# Shaping a minibinder for a YolD-like protein

The surface we are looking at belongs to a YolD-like family protein from an unclassified Bacillus. The binder covered one face of a helix, a neighbouring strand and loop, and a short helical turn, where hydrophobic side chains mix with polar groups. Every structure and binding outcome here was computed, not measured in an assay.

Here is the target: MPLIDDSESEEYNQSICYAMEYNLPVRIRVWADGFTSDITGHIHWVDPFMNLLRVEVKTGEYEQIVFEDVIGVTVVN

And here is the starting binder, with three helices and 76 residues: SNLTPEQRRRIRRVSRRVARRAVRRANGPSGDPRQEVLLQAFGQQVLTLYQEALRRRGEDASEEELERVAEAYAAQ

A model of the two together, with the target as the first chain:
């Protein structure tokens, strides 16, 4: 898993909260099983107890992401 | 929205604080510094849901009501 420094962590911290406040879509980069992949959609739910994000990728279709696997978050313009 | 910017900040802050306490009680202290990101996002999530509820009721939030709301959402 790639290392994430303090500057990168603060950047995607700001992106998640900003996107949720204004209901903007995000691109989430995930590291799992030796590969990176991108999931794009709206953050529907966060679970700080289970450390999960739920992203609506299409109307009524959700992807569940383990937050520990997230290596990048950007707002889609 | 029936909330001022100050009320929005207060709701986010209280929601984050309540969730942090509940997570620490359930899971113990976190070793992952990125946990704060999820707590901040949870605060925004609670604000959004509570704004809708307040819009229908026309009432201000109390800290105890925010705690009950945060706990209810966490139990899902």
């Amino acid at each position: 898993m790639p290392l994430i420094d303090d500057s990168e962590s603060e950047e995607y911290n700001q992106s998640i909260c900003y996107a949720m406040e204004y209901n903007l879509p995000v691109r989430i980069r995930v590291w799992a099983d030796g590969f990176t992949s991108d999931i794009t959609g709206h953050i529907h739910w966060v679970d700080p107890f289970m450390n999960l994000l739920r992203v609506e990728v299409k109307t009524g279709e959700y992807e569940q992401i383990v937050f520990e696997d997230v290596i990048g978050v950007t707002v889609v313009n | 929205s029936n909330l001022t910017p100050e009320q929005r900040r207060r709701i986010r802050r209280v929601s984050r604080r309540v969730a942090r306490r509940a997570v620490r009680r359930a899971n113990g202290p976190s070793g992952d510094p990125r946990q704060e990101v999820l707590l901040q996002a949870f605060g925004q999530q609670v604000l959004t849901l509570y704004q809708e509820a307040l819009r229908r009721r026309g009432e201000d939030a109390s800290e105890e009501e925010l705690e009950r709301v945060a706990e209810a959402y966490a139990a899902q």

Binder helix 2 made most of the contacts, reaching from the target's Phe67 past Pro48 to Trp45, while helices 1 and 3 met the target's Phe49. A script chose the swaps, applying each set to the best design so far, which I'll call the current lead.

## Helix 2 and its neighbours

Following Leu38 to Phe and Gln76 to Glu, the binder was predicted to bind far less tightly. Leu38, in helix 2, had nestled against the target's Pro48, Asn51 and Phe67, whereas the terminal Gln76 only grazed its Trp45. The new design could not be placed reliably. An aromatic ring may have fitted poorly where leucine sat, though the added charge could also have mattered.

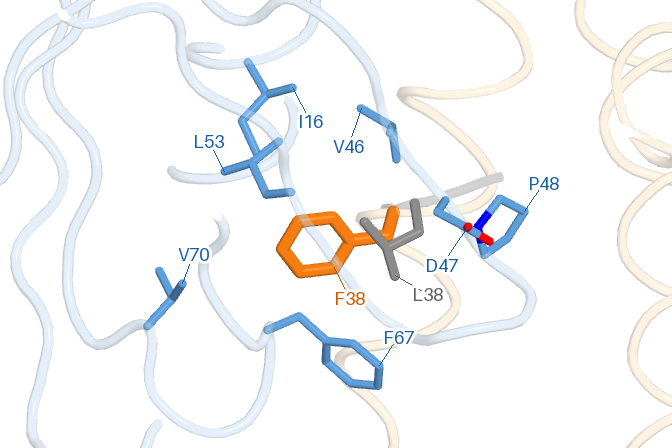
Leu38 to Phe near target Val46, Pro48 and Phe67, with the old side chain gray, the new one orange and target residues blue. Dashes in these pictures mark polar contacts in a single prediction; the text goes by what most predictions agree on, which may be fewer bonds.

Swapping Asn27 to Gln, Arg34 to Ile and Gln40 to Asn left predicted binding about unchanged. Both amide swaps kept their hydrogen bonds, position 27 to the target's Phe49 backbone and position 40 to its Asn13. Arg34 had hydrogen-bonded to target Tyr12 and the backbone of Glu68 and Val70. Isoleucine cannot do that, but it stayed on Phe67 and added packing against Ile4 and Glu68, perhaps compensating. The starting design remained the current lead.

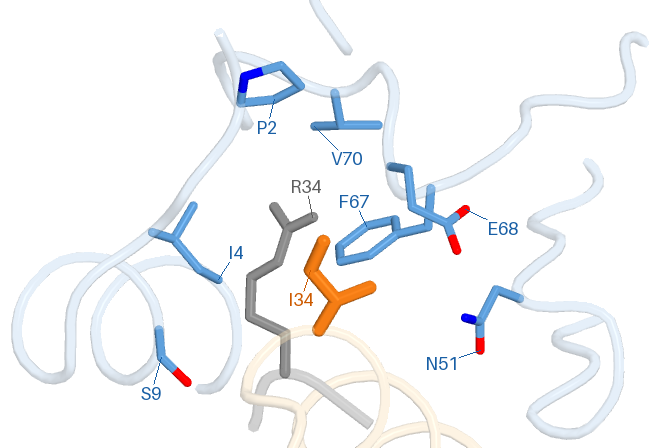
Arg34 to Ile, with target Ile4, Phe67, Glu68 and Val70.

Predicted affinity for the design with Arg12 to Tyr, Ala41 to Ser and Leu49 to Phe fell sharply. Ala41 had rested on the target's Val46, while Arg12 and Leu49 only brushed its Glu21 and Trp45, respectively. No dependable complex emerged. A hydroxyl facing a hydrophobic surface can be costly, but so might either new ring have been.

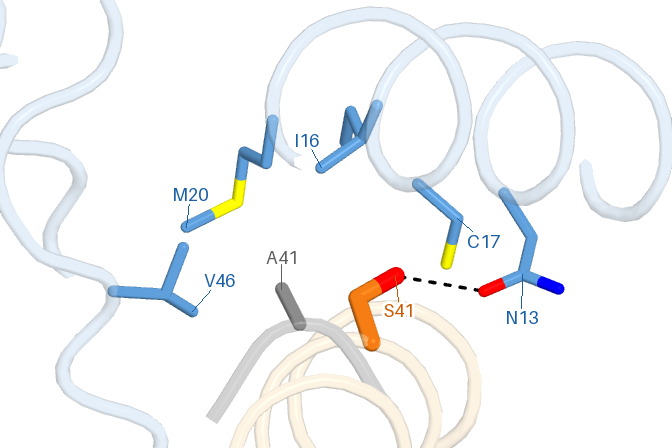
Ala41 to Ser, with target Ile16, Met20 and Val46.

With Leu38 to Lys and Gln45 to Leu, the prediction was that binding would be compromised. The binder's position became uncertain, so we can only reason from the old contacts. Lysine brought a charge to the site between the target's Pro48 and Phe67. Gln45 had lain against target Trp45 and hydrogen-bonded to the Val46 backbone, a bond leucine's side chain cannot make.

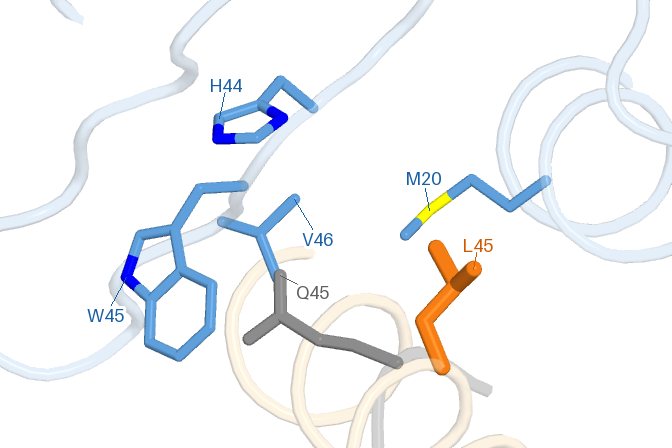
Gln45 to Leu, laid onto the earlier design's pose, with target Met20, Trp45 and Val46.

## Around the target's Pro48, Phe49 and Phe67

After Ala19 to Phe and Phe42 to Glu, the binder was expected to hold much more loosely. Phe42 had covered the target's Val46 and Pro48, and Ala19, in helix 1, had just reached its Phe49. There was no trustworthy pose to inspect. Burying a carboxylate on that nonpolar patch was one plausible cost, and extra bulk at position 19 was another.

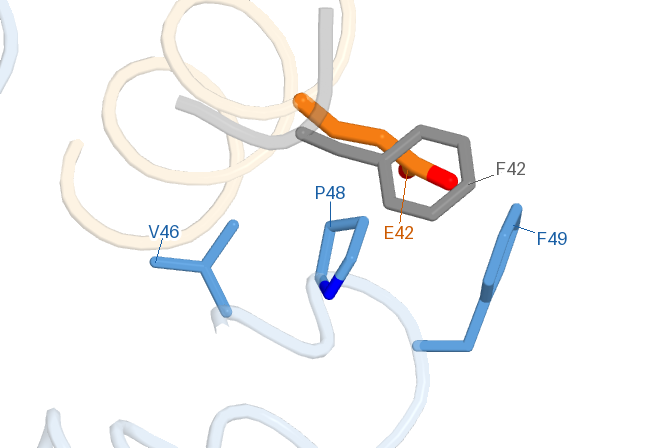
Phe42 to Glu, with target Val46, Pro48 and Phe49.

Asp32 to Glu with Ala74 to Ser greatly weakened predicted binding. Asp32, in a loop, already sat near a like charge, the target's Glu68, and Ala74, in helix 3, leaned on target Phe49. A longer acid or a more polar contact might have hurt, but the old contacts hardly explained so large a loss, and the new arrangement was unresolved.

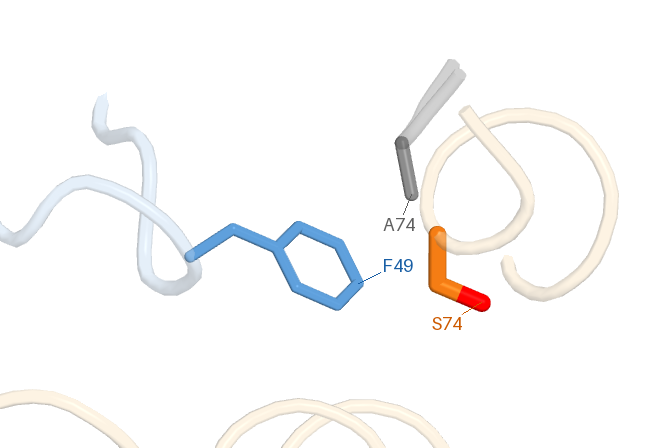
Ala74 to Ser beside target Phe49.

Computed affinity for the design with Leu38 to Arg, Leu39 to Met and Gln40 to Asp dropped steeply. Both leucines had touched the target's Pro48, and Gln40 had hydrogen-bonded to its Asn13. No clear binding mode was found. As with lysine, I suspect the charge at position 38, although three adjacent residues changed together.

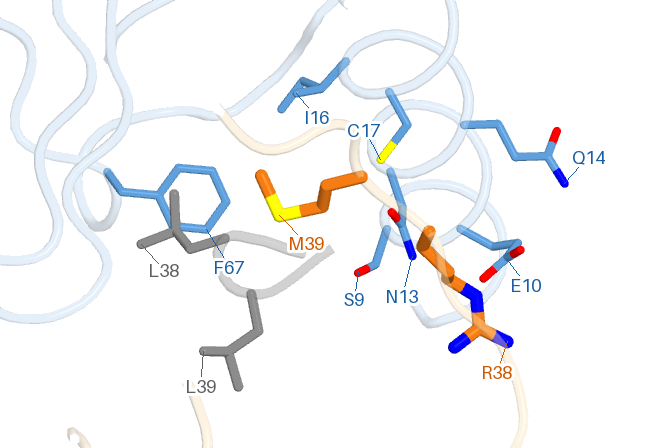
Leu38 to Arg and Leu39 to Met, laid onto the earlier design's pose, with target Asn13, Ile16 and Phe67.

Had the binder carried Asp32 to Thr, Leu38 to Phe and Gln45 to Asp, its binding would have suffered badly, according to the prediction. Threonine removed the negative charge near the target's Glu68, yet the design found no convincing placement. The ring at position 38 may again have been awkward, and aspartate probably could not reproduce Gln45's bond to the target's Val46 backbone.

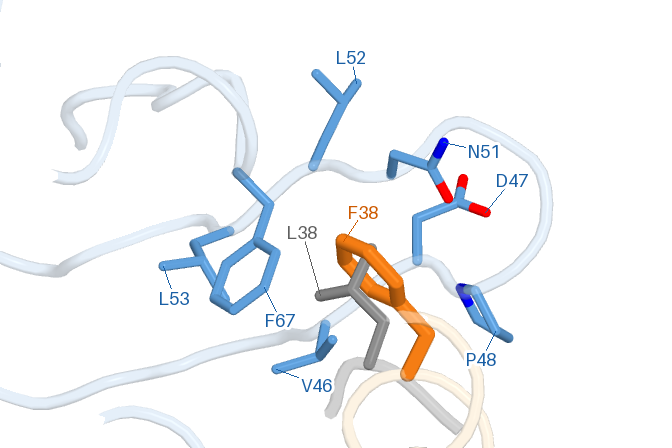
Leu38 to Phe, with target Pro48, Asn51 and Phe67.

Following Arg34 to Glu and Tyr73 to Thr, modelled binding was far weaker. The pose was doubtful, but the chemistry suggested two causes. An acid replaced the arginine that had donated hydrogen bonds around the target's acidic Glu68, and helix 3 lost the ring that had lain on target Trp45. The starting design was still the current lead.

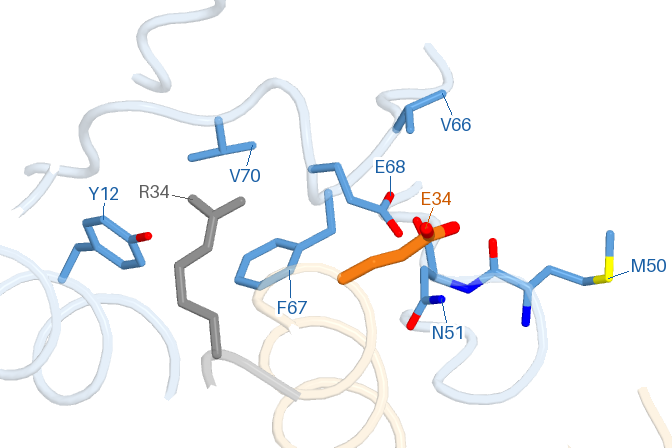
Arg34 to Glu, laid onto the earlier design's pose, with target Tyr12, Phe67, Glu68 and Val70.

## The target's Trp45 and Val46 strand

Gln45 to Tyr with Asp60 to Glu strengthened predicted binding, and this design became the current lead. Tyr45 stayed against the target's Trp45 but gave up the backbone hydrogen bond, while loop position 60 had no lasting contact before or after. Binder Val37, Leu38 and Gln40 gained packing on target Ile16, Val46 and Cys17, respectively. Meanwhile, binder Ala22 and Val23 left target Phe49, and Gln40 lost its bond to Asn13. Helix 2 may have settled differently, though neither swap could be credited alone.

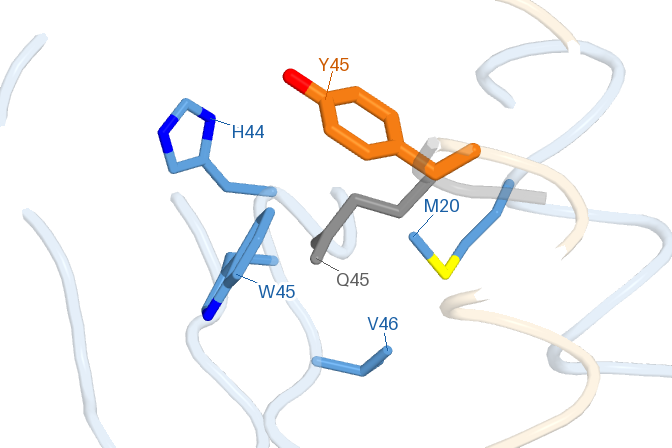
Gln45 to Tyr, with target Met20, His44, Trp45 and Val46.

Predicted affinity for the design with Phe42 to Met and Tyr73 to Trp went down a long way. In the current lead, Phe42 spanned the target's Trp45, Pro48 and Phe49, and Tyr73 only skimmed Phe49. The variant had no reliable pose. Flexible methionine may have occupied the space without matching the ring's packing, or tryptophan may have crowded the target loop.

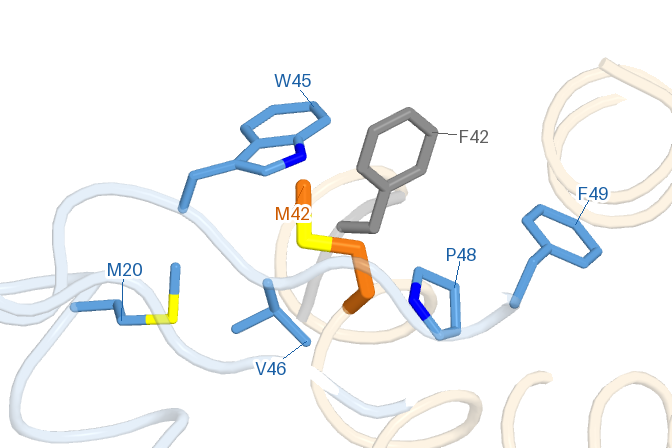
Phe42 to Met, with target Trp45, Pro48 and Phe49.

With Phe42 to Gly and Tyr45 back to Gln, the prediction was that binding would improve. Gly42 made only faint contact with the target's Val46, and Gln45 lay against its Met20 and Trp45. Binder Leu39 now reached target Phe49, and binder Tyr73 settled on Pro48 and Phe49. Removing the side chain at position 42 may have let those neighbours close in, offering room that methionine and glutamate had not. Both swaps were carried forward, along with Glu60.

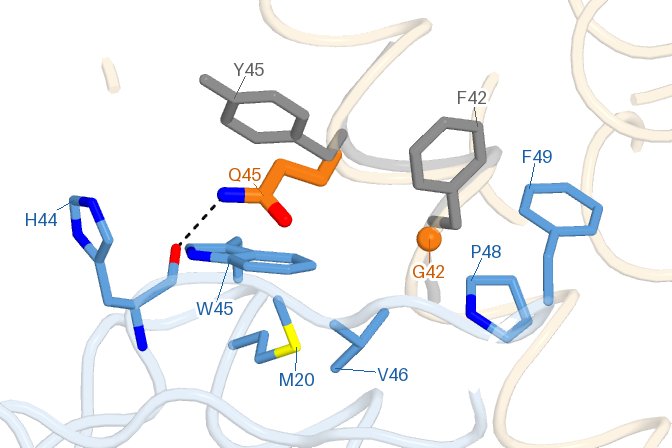
Tyr45 to Gln and Phe42 to Gly, with target Met20, Trp45, Val46, Pro48 and Phe49.

## Between the target's Phe67 and Cys17

After Arg16 to Glu, Leu38 to Pro and Tyr73 to Phe, the binder was predicted to grip far less tightly. Arg16 had no persistent target contact, and position 73 kept a ring. Leu38, however, had sat among the target's Val46, Pro48, Asn51 and Phe67. Proline lacks the backbone hydrogen a helix uses and may have distorted this stretch, though no credible complex was available to show it.

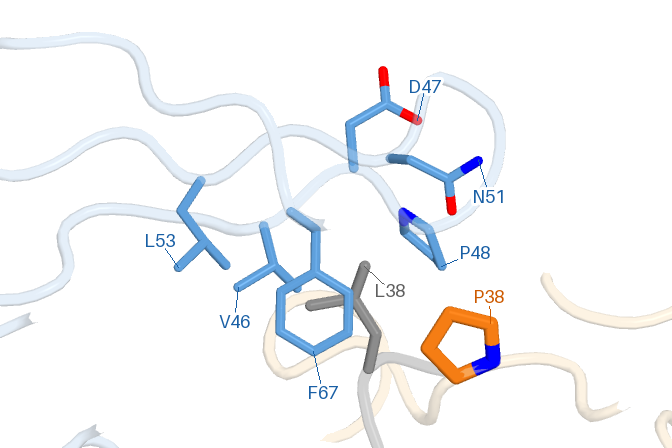
Leu38 to Pro, laid onto the earlier design's pose, with target Val46, Pro48, Asn51 and Phe67.

Arg34 to Val with Gln44 to Met weakened computed binding. Val34 still touched the target's Phe67 but lost arginine's hydrogen bonds to the Phe67 and Val70 backbone. Met44 pressed on target Cys17 and Glu21, which glutamine had merely brushed, while binder Val37 lost target Ile16. The added packing apparently did not repay the losses.

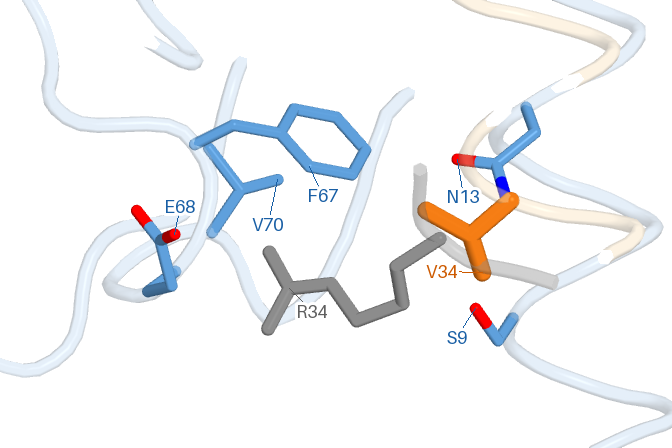
Arg34 to Val, with target Phe67, Glu68 and Val70.

Predicted affinity for the design with Leu38 to Phe and Ala41 to Pro fell heavily. Phe38 kept the target's Phe67 but met Ile16 and Val70 in place of Val46, Pro48 and Asn51. Pro41 lay against target Asn13, Ile16 and Cys17. Binder Arg34 and Gln35 lost their bonds to the target backbone at Phe67 and Pro48, respectively. Despite some new contacts, this suggested a poorly seated helix, perhaps strained by proline. The current lead stood.

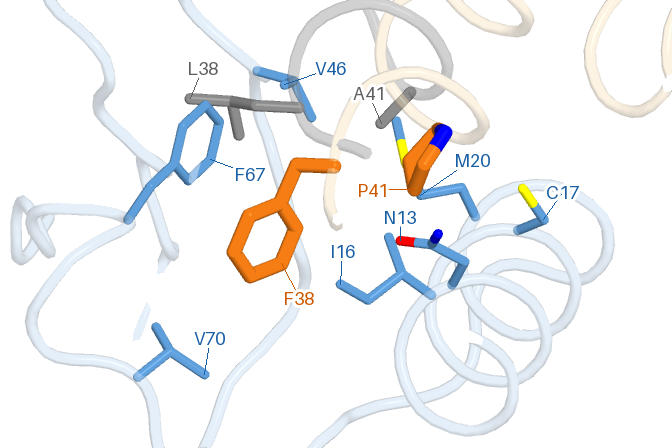
Leu38 to Phe and Ala41 to Pro, with target Asn13, Ile16, Cys17, Phe67 and Val70.

## The rim and the target's Glu21

Given Asn27 to Glu, Gly43 to Ile and Glu52 to Arg, binding was expected to improve, and all three swaps entered the current lead. None of these positions held a steady target contact, before or after. Elsewhere, binder Arg8 and Gln44 gained hydrogen bonds to the target backbone at Glu21 and Cys17, respectively, and binder Val37 lost target Ile16. Replacing one of two adjacent glycines may have steadied helix 2, but the contacts did not establish a cause.

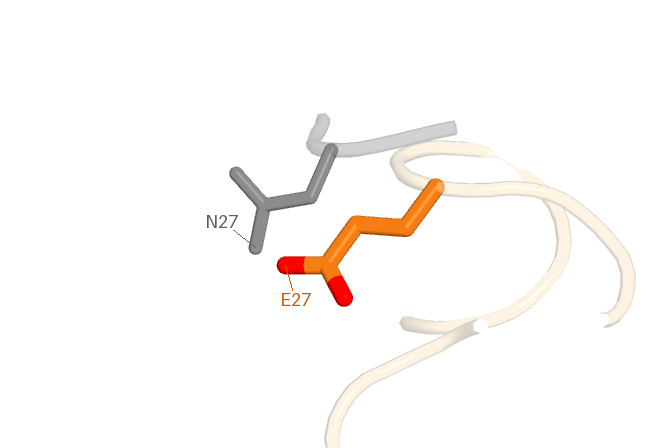
Asn27 to Glu, with no target residue close enough to be drawn.

Following Arg12 to His, Leu38 to His and Gln45 to Phe, predicted binding was much weaker, and the swaps were dropped. Arg12 had formed a salt bridge with the target's Glu21, which a shorter, mostly neutral histidine would struggle to keep. His38 brought a polar ring to a largely hydrophobic site, and Phe45 could not supply glutamine's bond to the target's Val46 backbone. With the pose uncertain, any of these could have contributed.

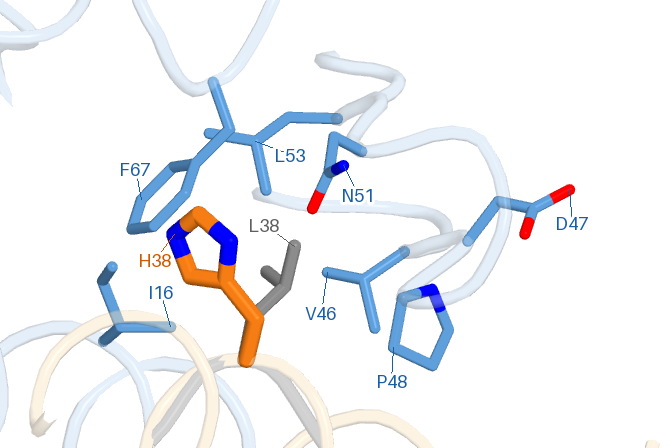
Leu38 to His, laid onto the earlier design's pose, with target Val46, Pro48, Asn51 and Phe67.

## The whole interface

The best design overall carried Asn27 to Glu, Phe42 to Gly, Gly43 to Ile, Glu52 to Arg and Asp60 to Glu. It was predicted to bind far better than the start, with a confidently modelled interface.

Here is its sequence: SNLTPEQRRRIRRVSRRVARRAVRRAEGPSGDPRQEVLLQAGIQQVLTLYQRALRRRGEEASEEELERVAEAYAAQ

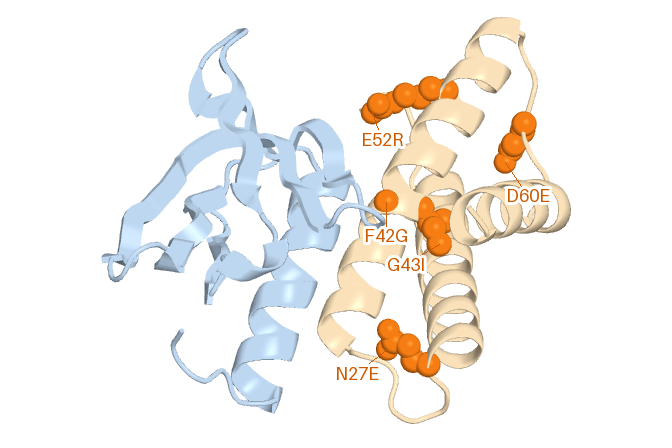
The final complex, with the target pale blue, the binder pale orange and side chains that differ from the start as orange spheres.

So what did this target want? The predictions favored a helix with leucine at position 38, seated among the target's Val46, Pro48, Asn51 and Phe67. Every design with an aromatic, charged or proline residue there fared worse, although each carried other swaps too. Nearby, they favored a small alanine at 41 against target Val46 and glycine at 42, with binder Leu39 and Tyr73 covering target Pro48 and Phe49.

Around that core, the best design reached the target's backbone with polar side chains: Arg34 to Phe67 and Val70, Gln35 to Pro48, Gln44 to Cys17 and Gln45 to Val46. From helix 1, Arg8 and Arg12 engaged target Glu21. There was some latitude, since isoleucine at 34 appeared in an equally ranked design and tyrosine at 45 in an improved one.

With the same caution about combined swaps, the predictions favored keeping proline out of helix 2, keeping acids away from positions 34, 42 and 45, and not giving up backbone hydrogen bonds on the assumption that extra packing will pay for them.